# Mutating a minibinder against a Paenibacillus alginolyticus nucleotidyltransferase family protein

Target, a nucleotidyltransferase family protein from Paenibacillus alginolyticus: MIMPKLIEAKSVKCSTIRSLNQSEISAIHDLYPLIVREFGPIEIILFGSKARGDHTEYSDVDLLIFTSAKDNWTNLSKLSSITFDVNIKYGTGLSCKIANVSQWEDPDYFTLPFPKNVREAAINIVL

Starting minibinder, 93 residues: MDELEEKIKKKYKKLLKKMKKIVKKFKKKKKGLSKDDPNYTLISTMILYGVVVLKKIDRFFKKEPKSKKAQGVILRALKRLDLLFDDIEEYLK

The two are predicted to dock like this:
């Protein structure tokens, strides 16, 4: 529903993603309702080395949060605060970014390096 | 103050200086950037993320007991931010 058509990511249950350890899985399960409370319906996309499978044990968990919420200062502050607190609780390295759905559907944005890196390997996390 | 806490403080201060330089360069360079340039929005967003992370770390050190686990998470966040700032600096050259 929220994920833009330009990212055709395979849906995978969080607990079965091989690149995630148990603490990271638990952190994402705790993270999700906190973000939904703030931003409404979301989809979480795993990207980066853990989606590609070329990660190390010290790799961060790169997460893209698709939402109708704007990527303004207030919302980035809320997301960063939630993510930081979850990371402290679980000892994890979650790295969350807001992806405003309308922005990601813009063809001019689609060609930028960051959206391209996400498209190369992306996993839609199902909880 | 233990060794890990000193390392964190040193890195935090370094990144504050780096961020101030980046903000100054960005303001100077954006005179040649259109507001419609996708890179203007991207760089602005990356700088805002850095500001939020550094503020959260500062509050943590002022109010909460400092466990080794929490210090490790903070150090990882600072290293990640250092890499982000390096990317922004390269773009702004």
């Amino acid at each position: 529903m929220i994920m833009p058509k330009l990212i055709e990511a395979k849906s995978v249950k969080c607990s079965t993603i091989r690149s995630l350890n148990q603490s990271e899985i638990s952190a994402i399960h705790d993270l999700y309702p906190l973000i939904v409370r703030e931003f409404g319906p979301i989809e979480i996309i795993l990207f980066g080395s853990k989606a590609r499978g070329d990660h190390t044990e010290y790799s961060d968990v790169d997460l893209l949060i698709f939402t109708s919420a704007k990527d303004n200062w207030t919302n980035l502050s809320k997301l960063s605060s939630i993510t930081f607190d979850v990371n402290i609780k679980y000892g994890t390295g979650l790295s969350c970014k807001i992806a405003n759905v309308s922005q990601w559907e813009d063809p001019d944005y689609f060609t930028l390096p960051f959206p391209k890196n996400v498209r190369e390997a992306a996993i839609n996390i199902v909880l | 103050m233990d060794e890990l806490e000193e390392k964190i403080k040193k890195k935090y201060k370094k990144l504050l200086k780096k961020m101030k330089k980046i903000v100054k360069k960005f303001k100077k360079k954006k005179k040649g950037l259109s507001k419609d340039d996708p890179n203007y929005t991207l760089i602005s967003t990356m700088i805002l993320y850095g500001v939020v992370v550094l503020k959260k770390i500062d509050r943590f050190f002022k109010k909460e007991p400092k466990s080794k686990k929490a210090q490790g998470v903070i150090l990882r966040a600072l290293k990640r931010l250092d890499l982000l700032f390096d990317d922004i600096e390269e773009y702004l050259k």

At the start, binder helices 2 and 3 lay against a helical target surface bearing W73, F84, D85 and I88, and reached a loop carrying target D60. Nothing was measured at the bench: all structures and changes in binding were computed. Each mutant was made from, and compared with, the best design so far, called the parent.

## 1. K69→Y, V73→I, R76→F

All three sites were on binder helix 3. K69 touched target G91, V73 sat against target N87, I88 and G91, and R76 formed a salt bridge with target D60. Predicted affinity fell sharply. The mutant could not be placed reliably on the target. Losing the charge pair may have contributed, as may the added bulk beside the G91 loop.

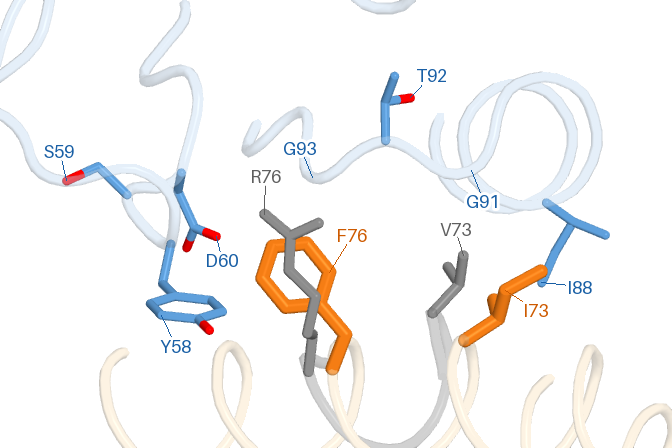
R76→F and V73→I near target D60, I88 and G91, with old side chains gray, new ones orange and target residues blue. Each close-up shows one of several predicted models, with close polar atoms joined by dashes; the text follows the consensus of the predictions, so the two can differ.

## 2. Y49→T, I74→Y, R76→W

Binder Y49, on helix 2, grazed target S80, S95 and C96. On helix 3, I74 rested on target F84 and R76 paired with target D60. Predicted affinity decreased, and the modelled pose was uncertain. Tryptophan could not replace arginine's charge, although its effect was not isolated.

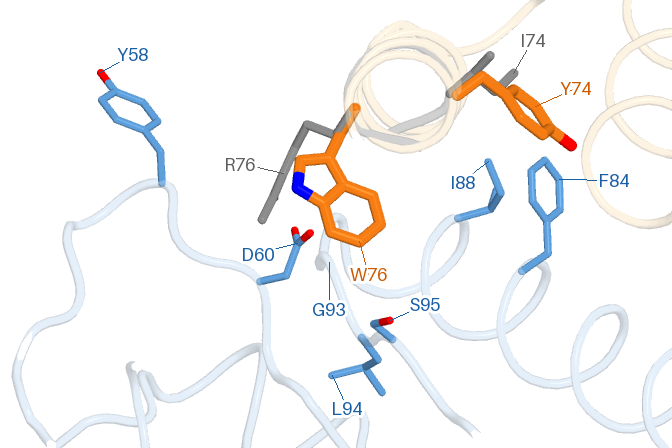
R76→W and I74→Y laid onto the parent's pose, near target D60 and F84.

## 3. K69→M, V73→G

Binder K69 and V73 both met target G91, with V73 also covering target N87 and I88. The pair lowered predicted affinity and left no dependable pose. Glycine, which has no side chain and favors helices poorly, may have weakened both the packing and helix 3 itself.

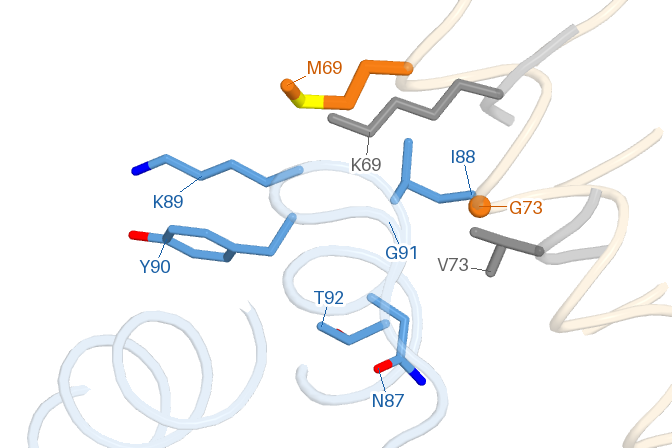
V73→G and K69→M beside target N87, I88 and G91.

## 4. Y49→H, A70→L, R80→G

Binder Y49 lightly touched target S80, S95 and C96. On helix 3, A70 just reached target I88, while R80 formed a salt bridge with target D60 and lay against S95. Predicted affinity went down. No trustworthy complex emerged, but removing a partner of target D60 was one plausible cost.

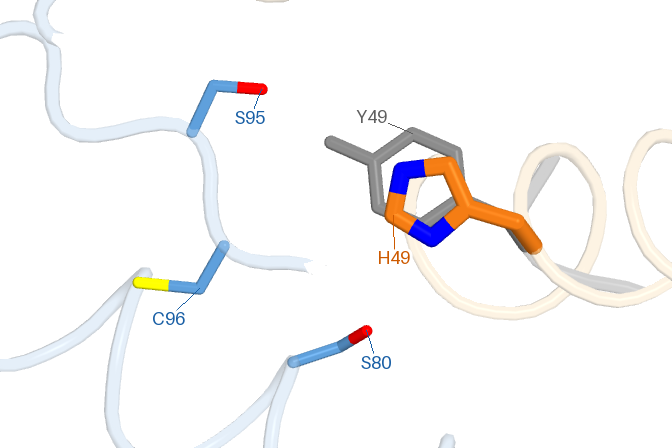
Y49→H overlaid on the parent's pose, with target S80, S95 and C96.

## 5. Y49→I, I74→V, R76→Y

This mutant changed the binder's loosely engaged Y49, along with I74 on target F84 and R76 at target D60. A large decrease in predicted affinity followed, with the binding geometry unresolved. Every aromatic replacement of R76 had now accompanied a loss, suggesting that its charge mattered, though it was never mutated alone.

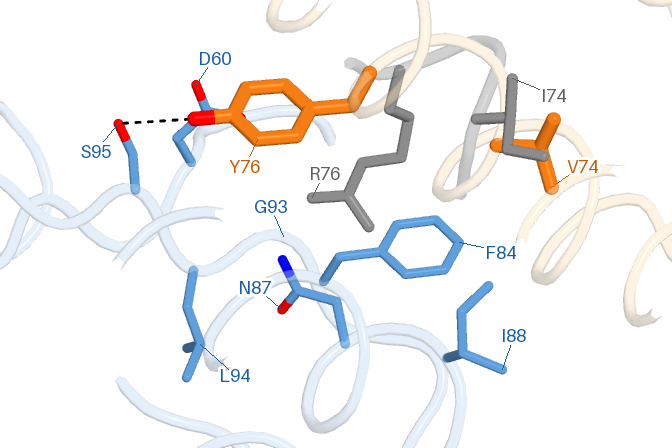
R76→Y and I74→V near target D60, F84 and G93.

## 6. V52→R, I74→L

Binder V52, on helix 2, contacted target S77, and binder I74 contacted target F84. Predicted affinity dropped steeply, and no reliable pose was found. A long, charged arginine may have fitted poorly in valine's space, or leucine's different branching may have disturbed the packing.

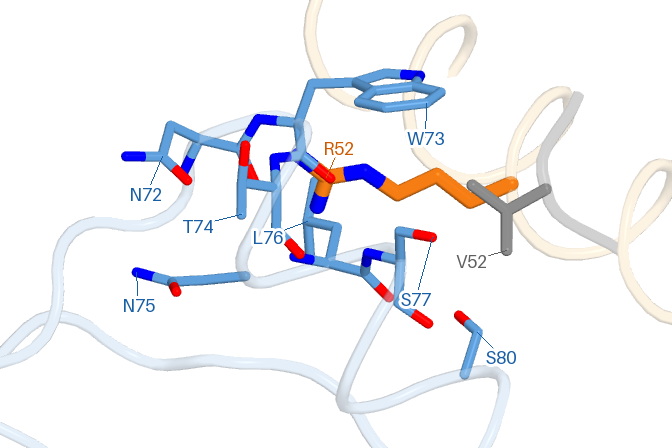
V52→R laid onto the parent's pose, near target W73, L76 and S77.

## 7. I57→R, V73→T, R80→S

Binder I57, on helix 2, leaned on target F84. V73 covered target N87, I88 and G91, and R80 engaged target D60 and S95. The mutant had far lower predicted affinity and no well-defined placement. Making two hydrophobic contacts polar was a likely penalty, and serine may have been too short to reach D60.

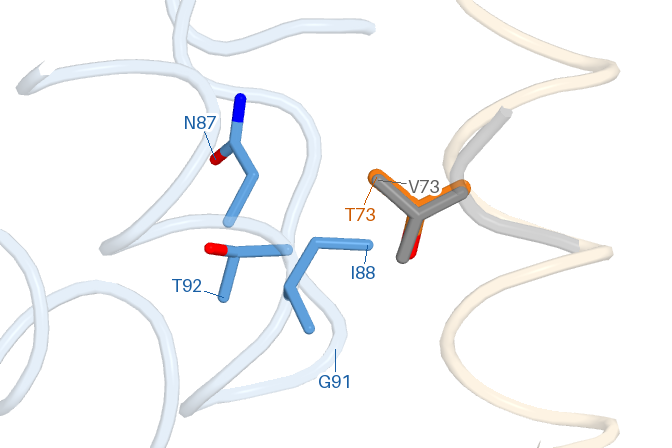
V73→T overlaid on the parent's pose, beside target N87, I88 and G91.

## 8. L48→F, I57→E, R80→F

On binder helix 2, L48 met target W73 and I57 met target F84, while R80 on helix 3 paired with target D60. Predicted affinity again decreased greatly, leaving the contacts uncertain. Charges of both signs at binder position 57 had now accompanied losses, consistent with a preference for nonpolar packing there.

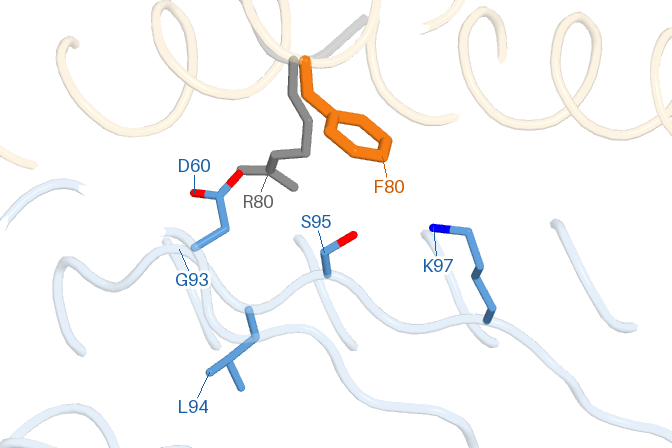
R80→F laid onto the parent's pose, near target D60 and S95.

## 9. K56→I, R80→L

Binder K56, on helix 2, lay against target S81 and F84, hydrogen-bonded to S81 and formed a salt bridge with D85. Binder R80 bridged to target D60. The loss in predicted affinity was large. No pose could be trusted, but neither hydrophobic replacement could have preserved these polar interactions.

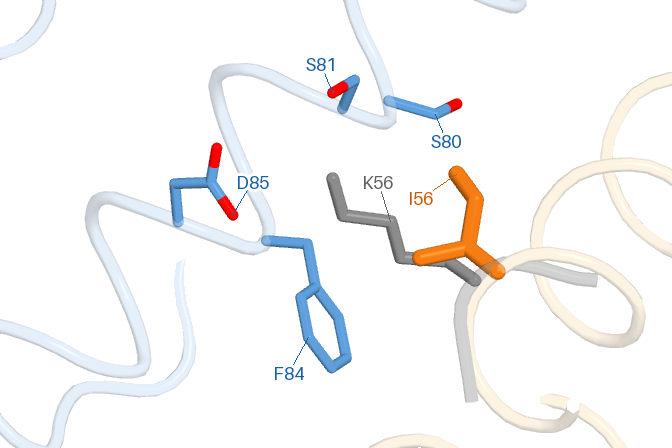
K56→I overlaid on the parent's pose, with target S81, F84 and D85.

## 10. K56→E, E64→K, R80→Q

Binder K56 contacted target S81, F84 and D85, and binder R80 contacted target D60 and S95. E64, in a binder loop, had no lasting target contact. Predicted affinity increased greatly, and this mutant became the parent.

Binder E56 still packed against target S81 and F84, while K64 stayed unengaged. Binder Q80 hydrogen-bonded to target D60 and the G93 backbone. Early in helix 2, P38 gained contact with target D108, and L42 with target Y109 and L112. Neither original salt bridge at binder positions 56 and 80 was therefore essential. Glutamine's hydrogen bonds and the broader interface may have outweighed them, though no single mutation could be credited.

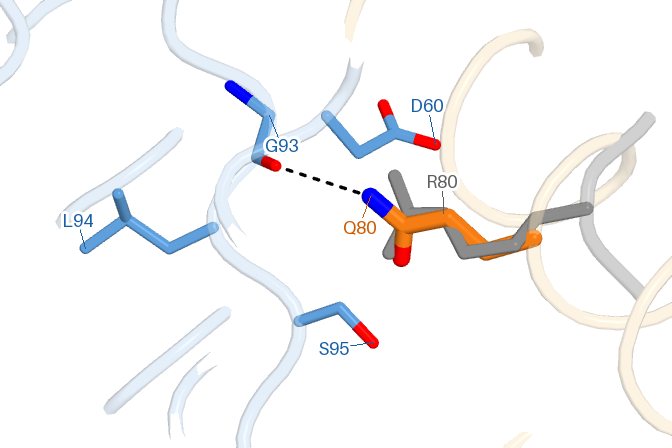
R80→Q beside target D60, G93 and S95.

## 11. P38→T, L42→K

Binder P38 touched target D108, and binder L42 nestled among target Y109, L112 and F114. Predicted affinity fell far below the new parent's. T38 contacted target L112, but K42 only skimmed target L112, P113 and F114. Binder V73 also lost target F84, while K69 gained target Y90. Lysine's charge probably suited the hydrophobic patch poorly.

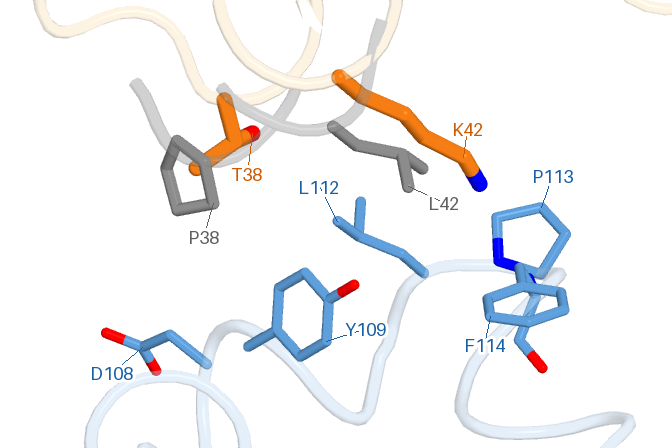
L42→K and P38→T near target D108, Y109, L112 and F114.

## 12. V51→W, F60→V

On the parent's helix 2, V51 contacted target W73 and F60 contacted target I88. Predicted affinity rose, and both mutations were carried forward.

W51 kept the contact with target W73, and V60 reached both target F84 and I88. Binder R59 gained a salt bridge to target D85, and V53 met target F84, although contacts with target S77, G91 and the C96 backbone were lost elsewhere. A broader ring at one site and less bulk at the other may have let the helix settle differently.

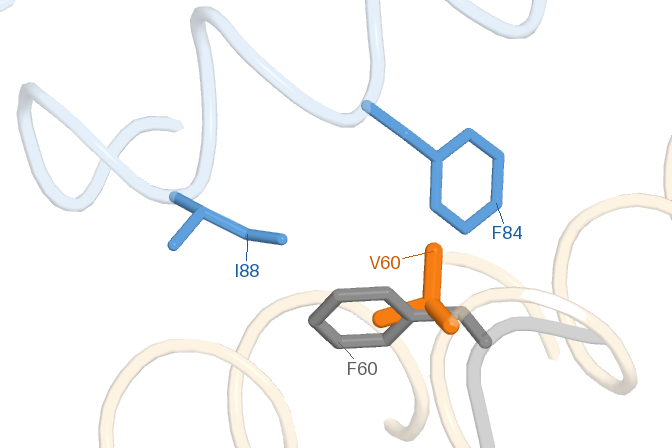
F60→V beside target F84 and I88.

## 13. E56→I, R76→L, Q80→A

Binder E56 lay against target S80, S81 and F84. Binder R76 paired with target D60, touched G93 and hydrogen-bonded to the Y58 and S59 backbone. Binder Q80 also hydrogen-bonded to D60. Predicted affinity decreased sharply, with no credible pose remaining. Stripping both polar partners from the target's D60 loop was a likely cause.

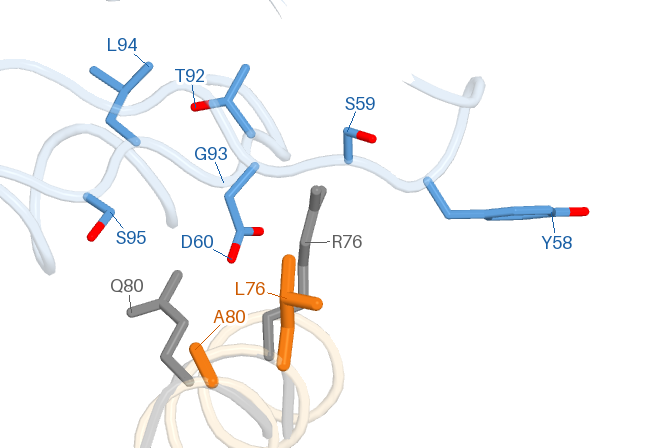
R76→L and Q80→A laid onto the parent's pose, near target Y58, S59 and D60.

## 14. L48→F, V60→Y

Binder L48 fitted against target N72, W73 and L76, and binder V60 against target F84 and I88. The result was a large drop in predicted affinity.

F48 retained only target W73, whereas Y60 kept both partners and hydrogen-bonded to target D85. Binder V53 and V73 lost target F84 and K55 lost target W73, while K69 and V73 gained target G91. The larger rings may have shifted the helices off the target's aromatic side chains.

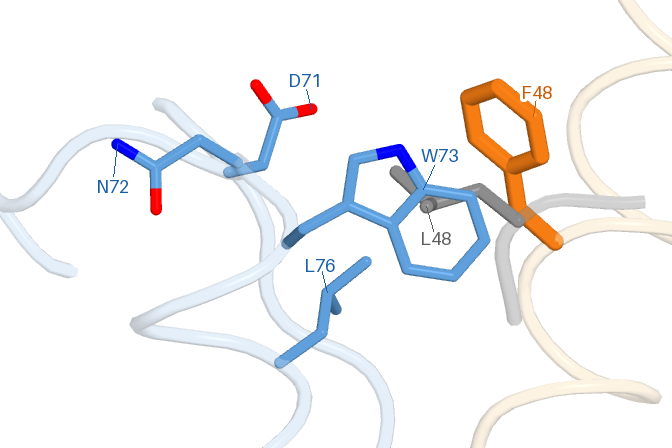
L48→F near target N72, W73 and L76.

## 15. N39→R, Y49→E, Y91→E

On binder helix 2, N39 had no persistent contact and Y49 only brushed target C96 and K97. Y91, on helix 3, scarcely reached target P113. Together the mutations increased predicted affinity, giving a new parent.

R39 packed against target L112. E49 touched target L76 and formed a salt bridge with K97, and E91 met target P113 and hydrogen-bonded to the F114 backbone. Binder T45 gained a hydrogen bond to target D71 and L42 reached target P115, while P38 lost target L112 and V53 lost target F84. The benefit plausibly came from giving marginal positions definite partners.

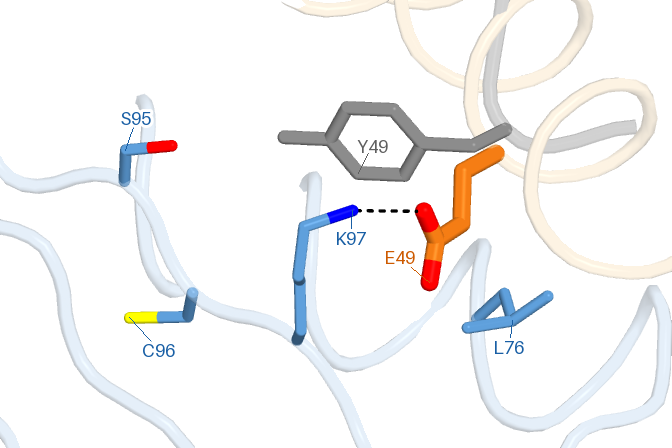
Y49→E beside target L76 and K97.

## 16. S67→N, K69→N

Binder loop residue S67 made no regular contact, while K69 lay on target I88 and hydrogen-bonded to the K89 backbone. Predicted affinity declined.

N67 grazed target I88, and N69 touched target I88 and G91, hydrogen-bonding to the I88 backbone. Binder V60 gained target I88, but P38 lost target Y109, and L42 lost both Y109 and L112. The shorter side chain at binder position 69 may have tilted the binder away from that distant patch.

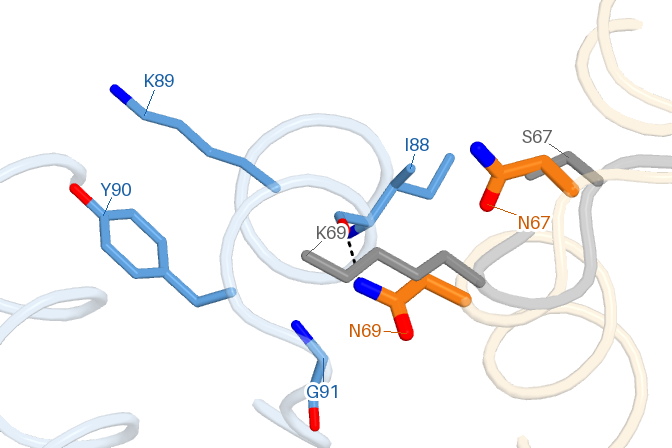
K69→N and S67→N near target I88, K89 and G91.

## 17. L48→Q, S67→N

Binder L48 touched target N72, W73 and L76, and binder S67 had no stable partner. Predicted affinity was essentially unchanged, so the parent was kept.

Q48 packed against target W73 and L76 and hydrogen-bonded to the W73 backbone, perhaps offsetting the packing lost between binder T45 and target D71. N67 made no steady contact. Its tolerance here pointed to K69→N as the likelier cost in mutant 16.

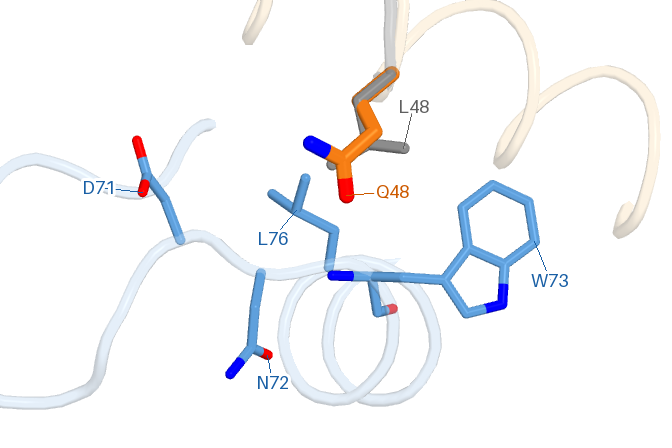
L48→Q with target D71, W73 and L76.

## 18. P38→A, L48→Q, P65→R

Binder P38 rested on target D108 and Y109, and L48 on target N72, W73 and L76. P65, in a binder loop, had no consistent contact. Predicted affinity stayed about level, and the mutations were not kept.

A38 preserved both contacts, R65 found no partner, and Q48 repeated its hydrogen bond to the target W73 backbone. Binder T45 again lost its packing against target D71. A small nonpolar side chain seemed sufficient at binder position 38.

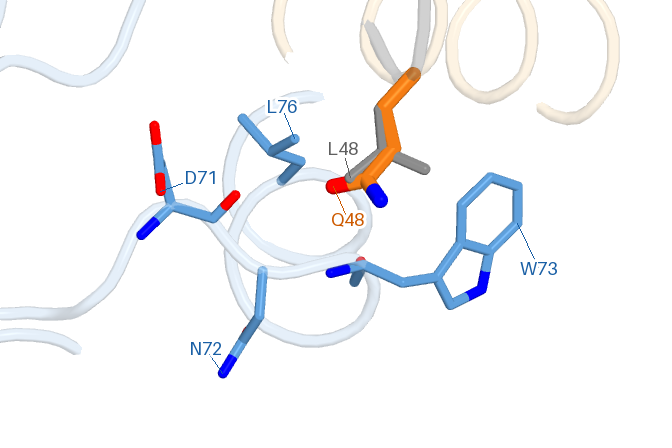
L48→Q beside target N72, W73 and L76.

## The final design and the target's preferences

Mutant 15 was the best overall, with predicted affinity far above the start. It carried N39→R, Y49→E, V51→W, K56→E, F60→V, E64→K, R80→Q and Y91→E.

Final sequence: MDELEEKIKKKYKKLLKKMKKIVKKFKKKKKGLSKDDPRYTLISTMILEGWVVLKEIDRVFKKKPKSKKAQGVILRALKQLDLLFDDIEEELK

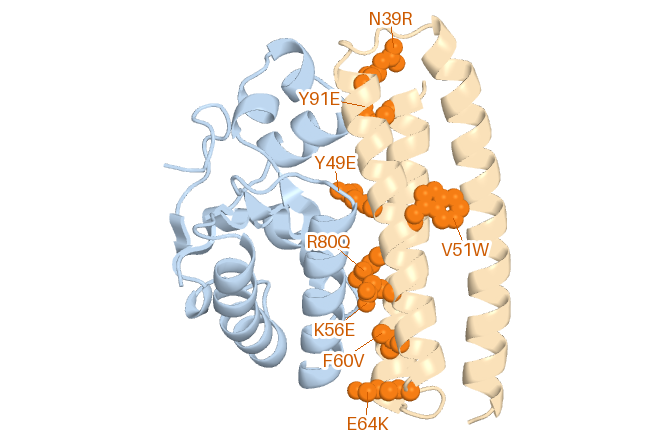
The final complex, with the target pale blue, the binder pale orange and side chains that differ from the start as orange spheres.

Because mutations always came in groups, preferences at single positions remained inferences. The predictions favored nonpolar binder side chains over three target patches: I57, V60 and V73 around target F84 and I88; L48, W51 and V52 around target W73; and L42 among target Y109, L112 and F114. Glutamine was tolerated at binder position 48, as was alanine at 38.

Around these patches, the predictions favored well-matched polar groups. Binder R76 and Q80 engaged the target's D60 loop, E49 paired with target K97, and R59 with target D85. Binder K69 and E91 hydrogen-bonded to the target backbone, and E56 lay beside target S81.

The predictions argued against charged residues at binder positions 42, 52 and 57, aromatic bulk at 48 and 60 together, and hydrophobic replacements at 56, 76 and 80, where the polar groups were lost.